The target is a bacterial heavy metal-binding domain-containing protein, possibly just one domain of it. The site lies where helices meet strands and an adjoining loop, and it offers both aromatic and polar side chains. The binder is a nanobody, numbered sequentially along its chain rather than by an antibody scheme. Every structure and binding effect here is a computational prediction, not a measurement.

Target sequence: MVFFGGKKRPGDEVDEQRYEAARNAYFNGRVKIVTTERVEGREIKWVFGLVASRSFSADTAFYGLVNSALEAGADAIVGYRESVAFHPEGERHFTCYGTAVFLEPQKKTGRTV

Starting nanobody: QVQLVESGGGLVRPGGSLRLSCAASGSSISSYVLGWYRQAPGKQRELVARISVSGNTNYADSVKGRFTISRDNAKNAVYLQMNSLKPEDTAVYYCNALSANGLGEEYWGQGTQVTVSS

Folding the sequences together gives this model.
């Protein structure tokens, strides 16, 4: 029997597939996240609006926010913020939020020799 | 793998209406962000309307109030209702589906011509 540490909290279920999709999108740069109002060198074409994700796990809240951006069709989240709320029962809730936006295209990719 | 086929384009007088349809096959569109793009001769392709997985819509300023995007996941289709058409709306219109799974899978239709002329 293999035992792994850690417990899932009520209401903090993770869809592994969605989590990995969000993680890949963040590390591959498909969804940029910045604390500033703009992504340097890229103009905001459309503002889709506020997106937010809440979880007992910081990583789950963060990648849940990336999932929200993906489902909105956003290239980036600007004005990224985090907050932590403490329950009287000792549990912490992490909220990640920001503004989902669609950016002007970068320079052409796929130039070949 | 998703295949997209547009229909409903044509020639119309200014002030007229057209309804574009985009039929999807190969996979359900329910987990895709869907959009209509257009490209006029000599111009870059531009996003005209977008509808998110949850049904939230966004429009280019030039078409707000005149165009309406909608999705019907049961019929695996996306639509663009175009009212009060202007000569400036003349373009090839393309249906687009972008996967919300983070892999960047994006599919395009072949395009349908819309011509608005007196």
């Amino acid at each position: 029997m293999v035992f792994f540490g850690g417990k899932k909290r009520p209401g903090d279920e993770v869809d592994e597939q969605r989590y990995e999709a969000a993680r890949n999108a963040y590390f591959n740069g498909r969804v940029k996240i910045v604390t500033t109002e703009r992504v340097e060198g890229r103009e905001i074409k459309w503002v889709f609006g506020l997106v937010a994700s809440r979880s007992f796990s910081a990583d789950t809240a963060f990648y849940g926010l990336v999932n929200s951006a993906l489902e909105a069709g956003a290239d980036a989240i600007v004005g990224y913020r985090e907050s932590v709320a403490f329950h009287p029962e000792g549990e912490r809730h992490f909220t990640c939020y920001g503004t989902a936006v669609f950016l002007e295209p970068q320079k052409k990719t796929g130039r070949t020799v | 793998q998703v295949q997209l086929v547009e229909s409903g384009g044509g020639l119309v007088r200014p002030g007229g209406s057209l309804r574009l349809s985009c039929a999807a096959s190969g996979s359900s569109i329910s987990s895709y962000v869907l959009g209509w793009y257009r490209q006029a001769p000599g111009k870059q392709r531009e996003l005209v309307a977008r509808i998110s997985v949850s049904g939230n819509t966004n429009y280019a300023d030039s078409v707000k109030g005149r165009f309406t995007i909608s999705r019907d996941n049961a019929k695996n289709a996306v639509y663009l209702q175009m009212n009060s058409l202007k000569p400036e709306d003349t373009a090839v219109y393309y249906c687009n589906a972008l996967s919300a799974n983070g892999l960047g899978e994006e599919y395009w239709g072949q395009g349908t011509q819309v011509t608005v002329s007196s």

At the outset, the binder's Leu47, Arg50 and Asn58 cover an aromatic patch formed by the target's Trp46, Phe48 and Phe102. The binder's Val33, Ser52, Val53 and Ala100 surround the target's Glu71, Ala72 and Gly73, at the end of a helix. Each mutant is made from the baseline, the best design so far, and compared with it.

## Y59F

The binder's Tyr59, in CDR2, only grazes the target's Trp46. What does Y59F do to affinity?

It has no discernible predicted effect, and the baseline stays. Phe59 brushes Trp46 just as lightly, which suggests that the tyrosine hydroxyl contributes little here.

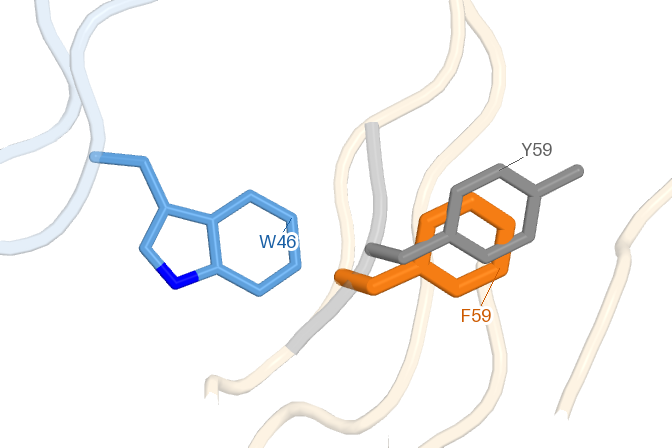
Y59F beside the target's Trp46, with the old side chain in gray, the new one in orange and target residues in blue. Only one of the repeated predictions is pictured each time, with dashes for its possible hydrogen bonds; only those that persist from model to model count as bonds in the text.

## A100K

Ala100, in the binder's CDR3, rests against the target's Glu71. How should A100K rank against the baseline?

It is predicted to rank far below and is dropped. The mutant has no reliable placement on the target. Lysine might seem a natural partner for glutamate, but its long, charged side chain probably cannot fit where a methyl group sat.

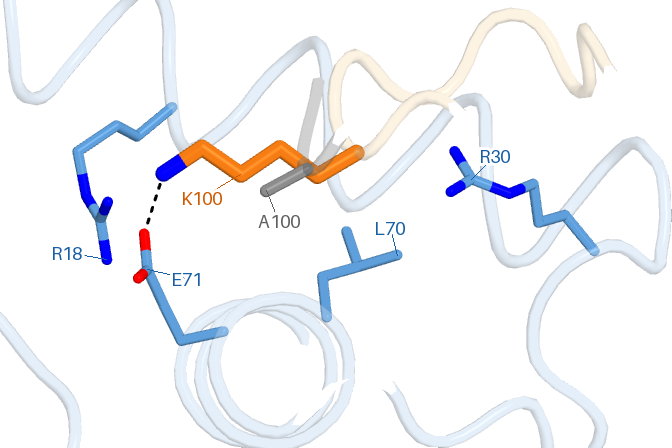
A100K with the target's Arg18, Arg30, Leu70 and Glu71.

## G102T

The binder's Gly102, also in CDR3, hydrogen-bonds through its backbone to the target's Arg30. What is the binding verdict on G102T?

Unfavorable: predicted binding is weaker, so glycine stays. The complex can no longer be modelled with confidence. A branched side chain may restrict a loop that relies on glycine's flexibility.

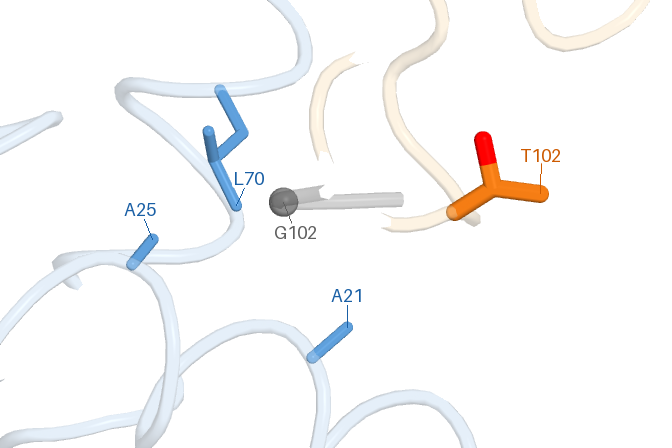
G102T laid onto the earlier design's pose, with the target's Ala21, Ala25 and Leu70.

## V33L

Val33, in the binder's CDR1, lies against the target's Gly73. How does V33L affect affinity?

Predicted affinity falls sharply, and the mutation is discarded. No dependable binding arrangement emerges. The target's glycine allows a close approach, and leucine's longer reach may push the surfaces apart.

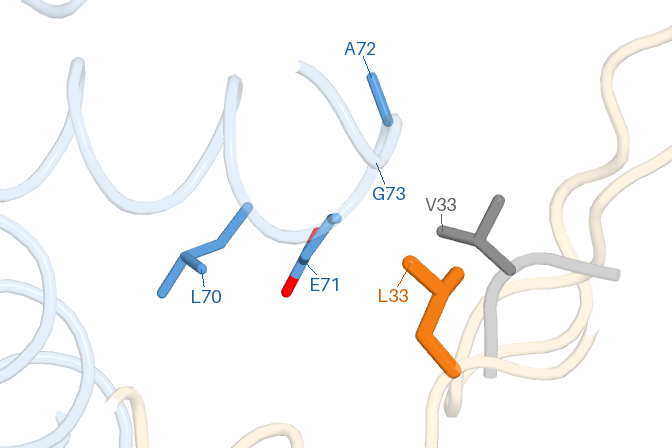
V33L with the target's Leu70, Glu71, Ala72 and Gly73.

## G102W

The binder's Gly102 still has its backbone hydrogen bond to the target's Arg30. Where does G102W rank?

It comes below the baseline in predicted binding and is not kept. Trp102 spreads over the target's Ala21, Asn24, Ala25 and Asn28, but the bond to Arg30 is gone. The added contact apparently does not repay the loss of glycine's backbone geometry.

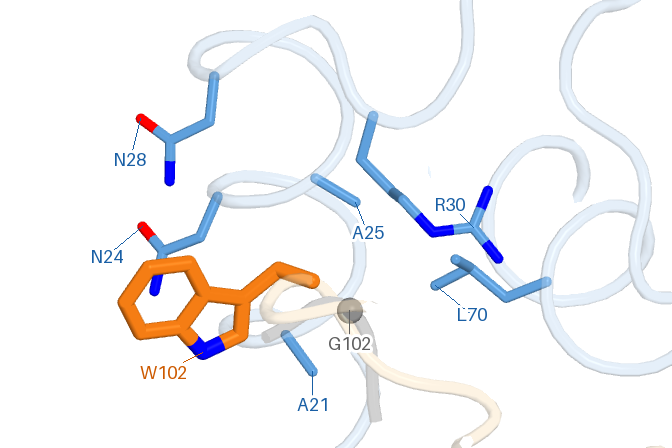
G102W with the target's Ala21, Asn24, Ala25, Asn28, Arg30 and Leu70.

## N101V

Asn101, in the binder's CDR3, makes only glancing contact with the target's Ala21. What is the verdict on N101V?

Favorable: predicted binding is stronger, and this mutant becomes the baseline. Val101 settles against the target's Gln17, and its neighbors gain contacts too. The binder's Ala100 now touches the target's Leu70 and forms a backbone hydrogen bond to Asn67, while Gly102 bonds backbone to backbone with Gln17. The compact, nonpolar valine seems to seat the whole loop better against the helices.

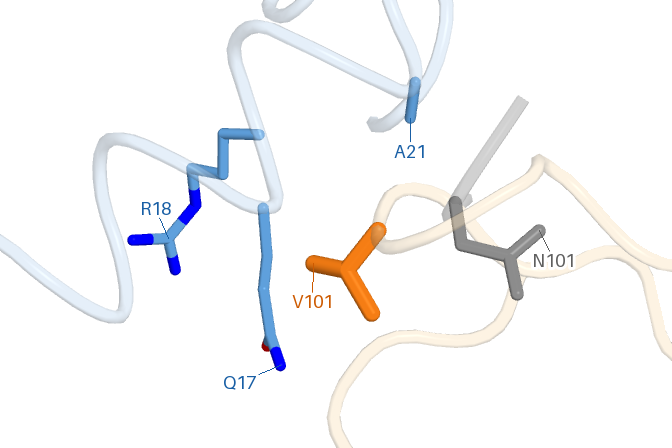
N101V with the target's Gln17, Arg18 and Ala21.

## G102S

In the new baseline, the binder's Gly102 bonds to the backbones of the target's Gln17 and Ala21. What happens to affinity with G102S?

Computed affinity drops steeply, so the baseline holds. Ser102 keeps no lasting contact with the target, although the binder's Leu103 now reaches the target's Ala25. Even a small side chain appears to disrupt the close approach of the two backbones.

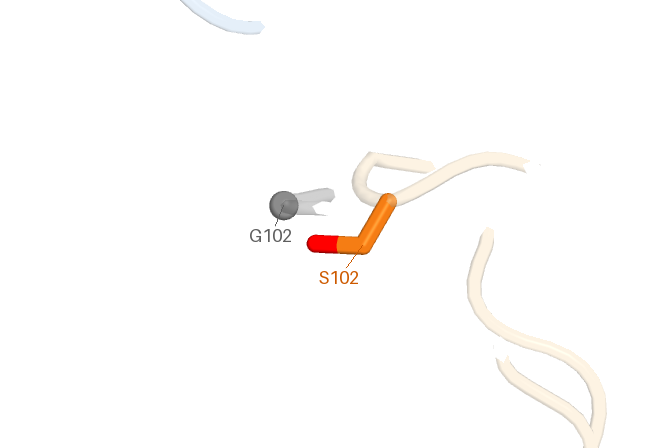
G102S with the old binder laid onto the new pose, where no target residue is close enough to be drawn.

## A100T

The binder's Ala100 touches the target's Leu70 and Glu71 and has a backbone hydrogen bond to Asn67. How does A100T compare with the baseline?

It is predicted to rank above and is carried forward. Thr100 keeps the Leu70 and Glu71 contacts. The Asn67 bond disappears, but the binder's Leu103 gains a backbone hydrogen bond to the target's Asn24. Small and partly polar, threonine may suit a spot between a hydrocarbon side chain and a charged one.

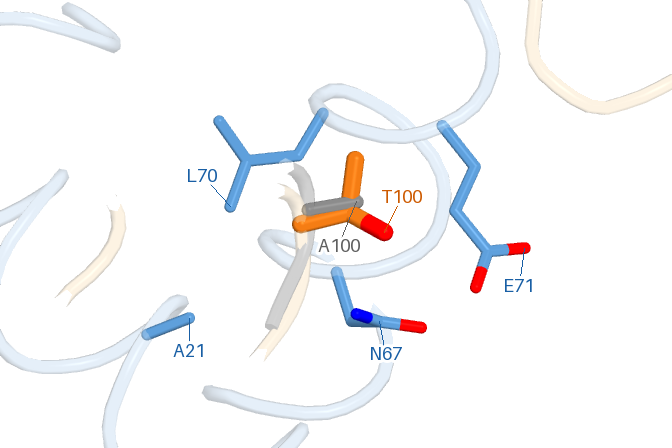
A100T with the target's Ala21, Asn67, Leu70 and Glu71.

## L103K

Leu103, in the binder's CDR3, meets the target's Asn24 through that backbone hydrogen bond. What is the binding verdict on L103K?

Stronger binding is predicted, and the mutation joins the baseline. Lys103 makes the same bond and nothing new, so the contacts do not explain the gain. Lysine may be more comfortable in water, or favored by the target's nearby Glu20, though no salt bridge appears.

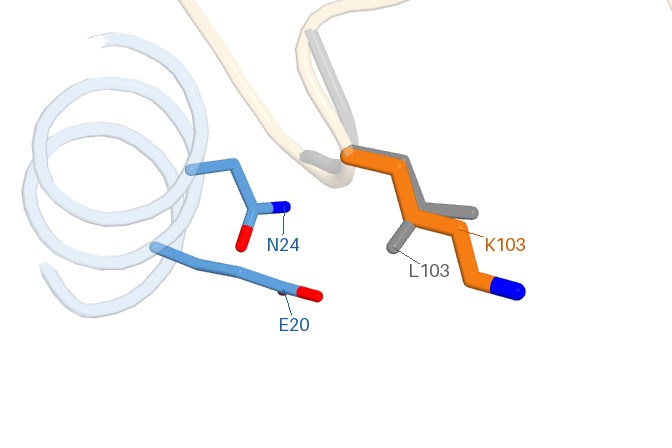
L103K with the target's Glu20 and Asn24.

## V53I

Val53, in the binder's CDR2, leans on the target's Glu71, and their backbones share a hydrogen bond. What effect does V53I have on affinity?

Predicted affinity decreases, and valine is retained. Ile53 preserves both interactions, leaving the loss without an evident cause. Its extra carbon finds no new partner.

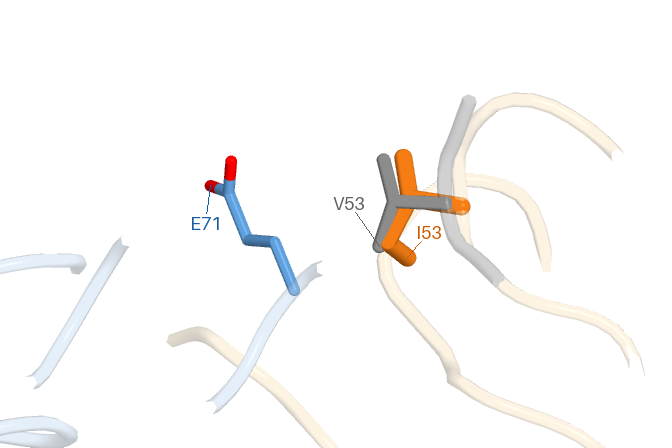
V53I with the target's Glu71.

## R50L

Arg50, in the binder's CDR2, lies across the target's Trp46 and Phe48 and at this stage hydrogen-bonds to the backbone of Ala72. How should R50L be ranked?

The prediction puts it above the baseline, which it replaces. Leu50 gives up the hydrogen bond, keeps both aromatic contacts and adds the target's Gly73. Elsewhere, the binder's Glu106 comes against the target's Arg30. Leucine probably covers the aromatic patch without the cost of partly burying a charge.

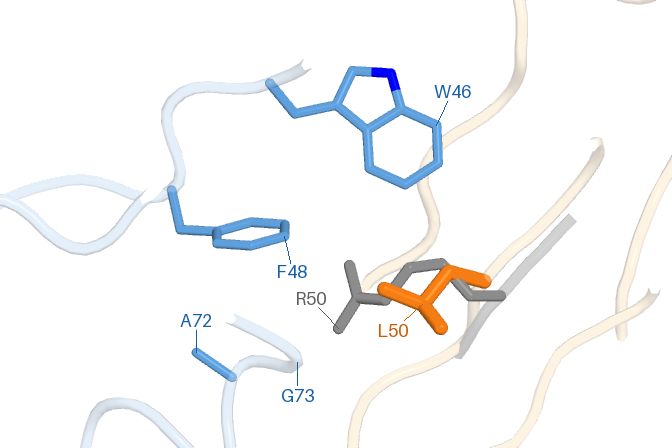
R50L with the target's Trp46, Phe48, Ala72 and Gly73.

## G102R

The backbone of the binder's Gly102 remains hydrogen-bonded to the target's Gln17 and Ala21. What is the verdict on G102R?

Unfavorable: binding is predicted to be much weaker, and the mutant is set aside. Its position on the target is uncertain. Any attraction to the target's Glu20 is presumably outweighed by the difficulty of fitting a side chain into this turn.

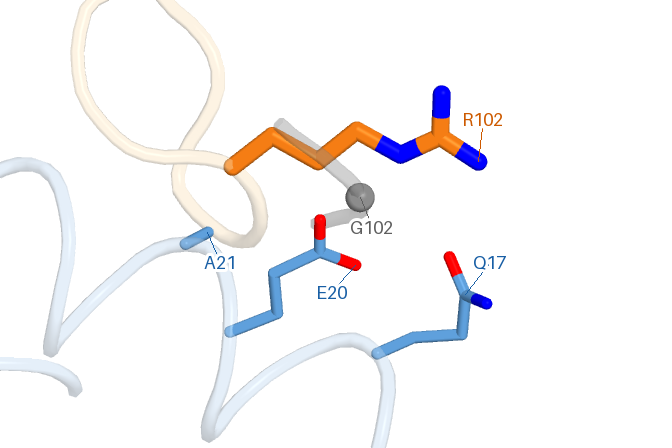
G102R laid onto the earlier design's pose, with the target's Gln17, Glu20 and Ala21.

## K103W

The binder's Lys103 holds the backbone hydrogen bond to the target's Asn24. How does affinity respond to K103W?

Modelled affinity decreases greatly, so lysine stays. The nanobody takes a different pose, with Trp103 among the target's Val14, Arg18, Tyr19, Ala22, Thr60, Tyr63, Gly64 and Asn67, hydrogen-bonding to Arg18, Thr60 and Asn67. These contacts belong to another arrangement and do not simply add to the old ones. The large ring may be unable to sit well in the original pose.

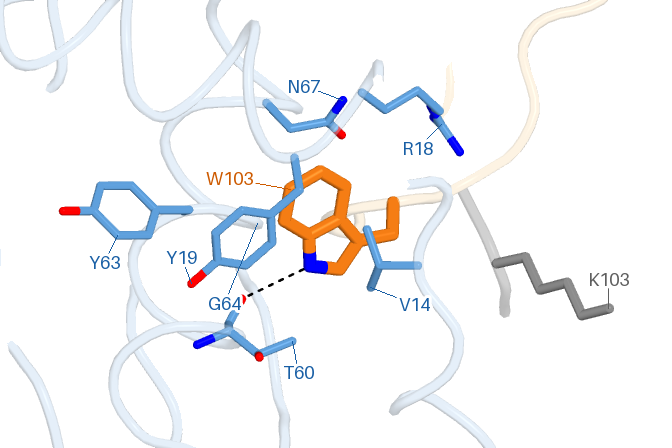
K103W with the old binder laid onto the new pose, among the target's Val14, Arg18, Tyr19, Thr60, Tyr63, Gly64 and Asn67.

## L50E

The binder's Leu50 is nestled against the target's Trp46, Phe48 and Gly73. Where does L50E stand relative to the baseline?

It falls far below in predicted binding and is rejected. No trustworthy model of the complex results. A carboxylate is probably costly to bury against aromatic rings and backbone carbonyls. Arginine, though also charged, could lie along the rings and donate a hydrogen bond.

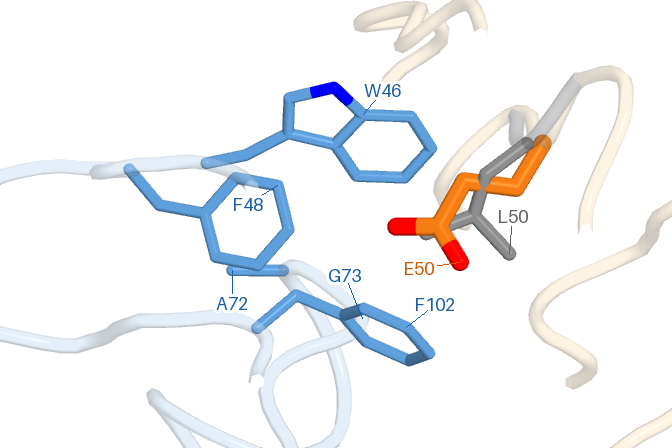
L50E laid onto the earlier design's pose, with the target's Trp46, Phe48, Ala72, Gly73 and Phe102.

## N58Y

Asn58, in the binder's CDR2, also touches the target's Trp46 and Phe48. What is the binding verdict on N58Y?

Indifferent: no real change is predicted, and the baseline keeps asparagine. Tyr58 meets the same residues. The position seems to have room for a ring but to draw no clear benefit from it.

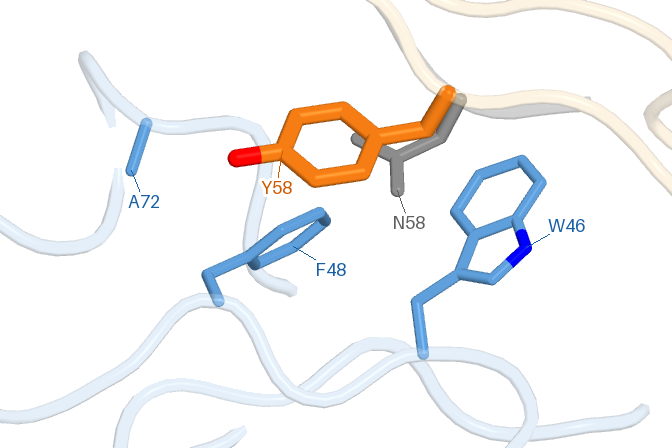
N58Y with the target's Trp46, Phe48 and Ala72.

## G102I

The binder's Gly102 links CDR3 to the target's Gln17 and Ala21 by backbone hydrogen bonds. What does G102I do to affinity?

A large decrease is predicted, and glycine remains. The mutant cannot be placed on the target with any certainty. Small, large, polar and nonpolar replacements have all fared worse, pointing to a need for glycine's flexibility or its lack of a side chain.

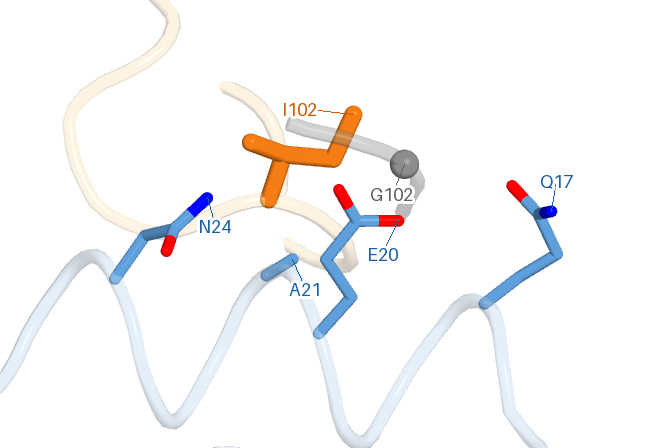
G102I laid onto the earlier design's pose, with the target's Gln17, Glu20, Ala21 and Asn24.

## T100V

The binder's Thr100 sits against the target's Leu70 and Glu71. How should T100V rank?

Its predicted binding is far below the baseline's, so threonine stays. The pose shifts, and Val100 touches the target's Phe62 instead. Valine has nearly threonine's shape, which suggests that the hydroxyl matters, although no hydrogen bond from it to the target is seen. Alanine held this spot earlier, so the trouble may be added bulk that is wholly nonpolar.

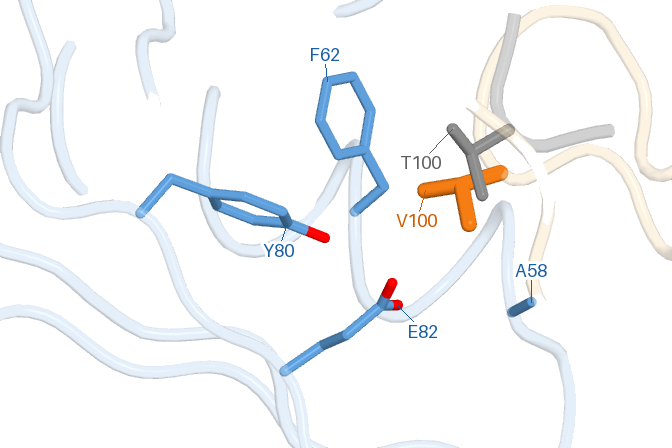
T100V with the old binder laid onto the new pose, near the target's Ala58, Phe62, Tyr80 and Glu82.

## The resulting design

The best design carries R50L, A100T, N101V and L103K. Its predicted binding is far better than that of the starting nanobody, and its interface is modelled with confidence.

Final nanobody: QVQLVESGGGLVRPGGSLRLSCAASGSSISSYVLGWYRQAPGKQRELVALISVSGNTNYADSVKGRFTISRDNAKNAVYLQMNSLKPEDTAVYYCNALSTVGKGEEYWGQGTQVTVSS

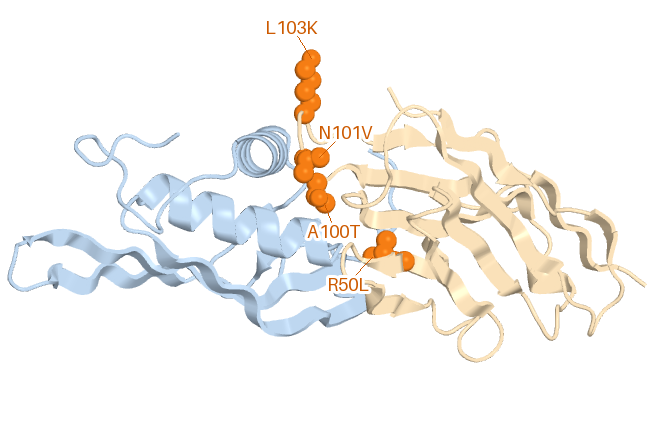
The whole final complex, with the target in pale blue, the binder in pale orange and the side chains that differ from the start as orange spheres.

## What this target wants

On the target's aromatic patch of Trp46, Phe48 and Phe102, the predictions favor nonpolar cover, supplied by the binder's Leu47 and Leu50. At position 50, leucine is preferred to arginine, and glutamate is best avoided. The binder's Asn58 and Tyr59 also meet this patch, the latter through a backbone hydrogen bond to Trp46 in the final model, but neither gains from the aromatic swap tried there.

Around the target's Leu70 to Gly73, the predictions favor compact side chains. Valine does better than leucine at binder position 33 and better than isoleucine at 53, with Ser52 resting on the target's Ala72. Position 100 does best with threonine, tolerates alanine and fares badly with lysine or valine.

Along the target's helix bearing Gln17, Ala21 and Asn24, the predictions favor a CDR3 that can bring its backbone close: valine at 101, glycine at 102 and lysine at 103. The binder's Leu98 and Glu106, neither of them varied, flank the target's Arg30, with Glu106 forming a salt bridge. The clearest things to avoid in this loop are replacing Gly102 and adding tryptophan for the sake of more contact.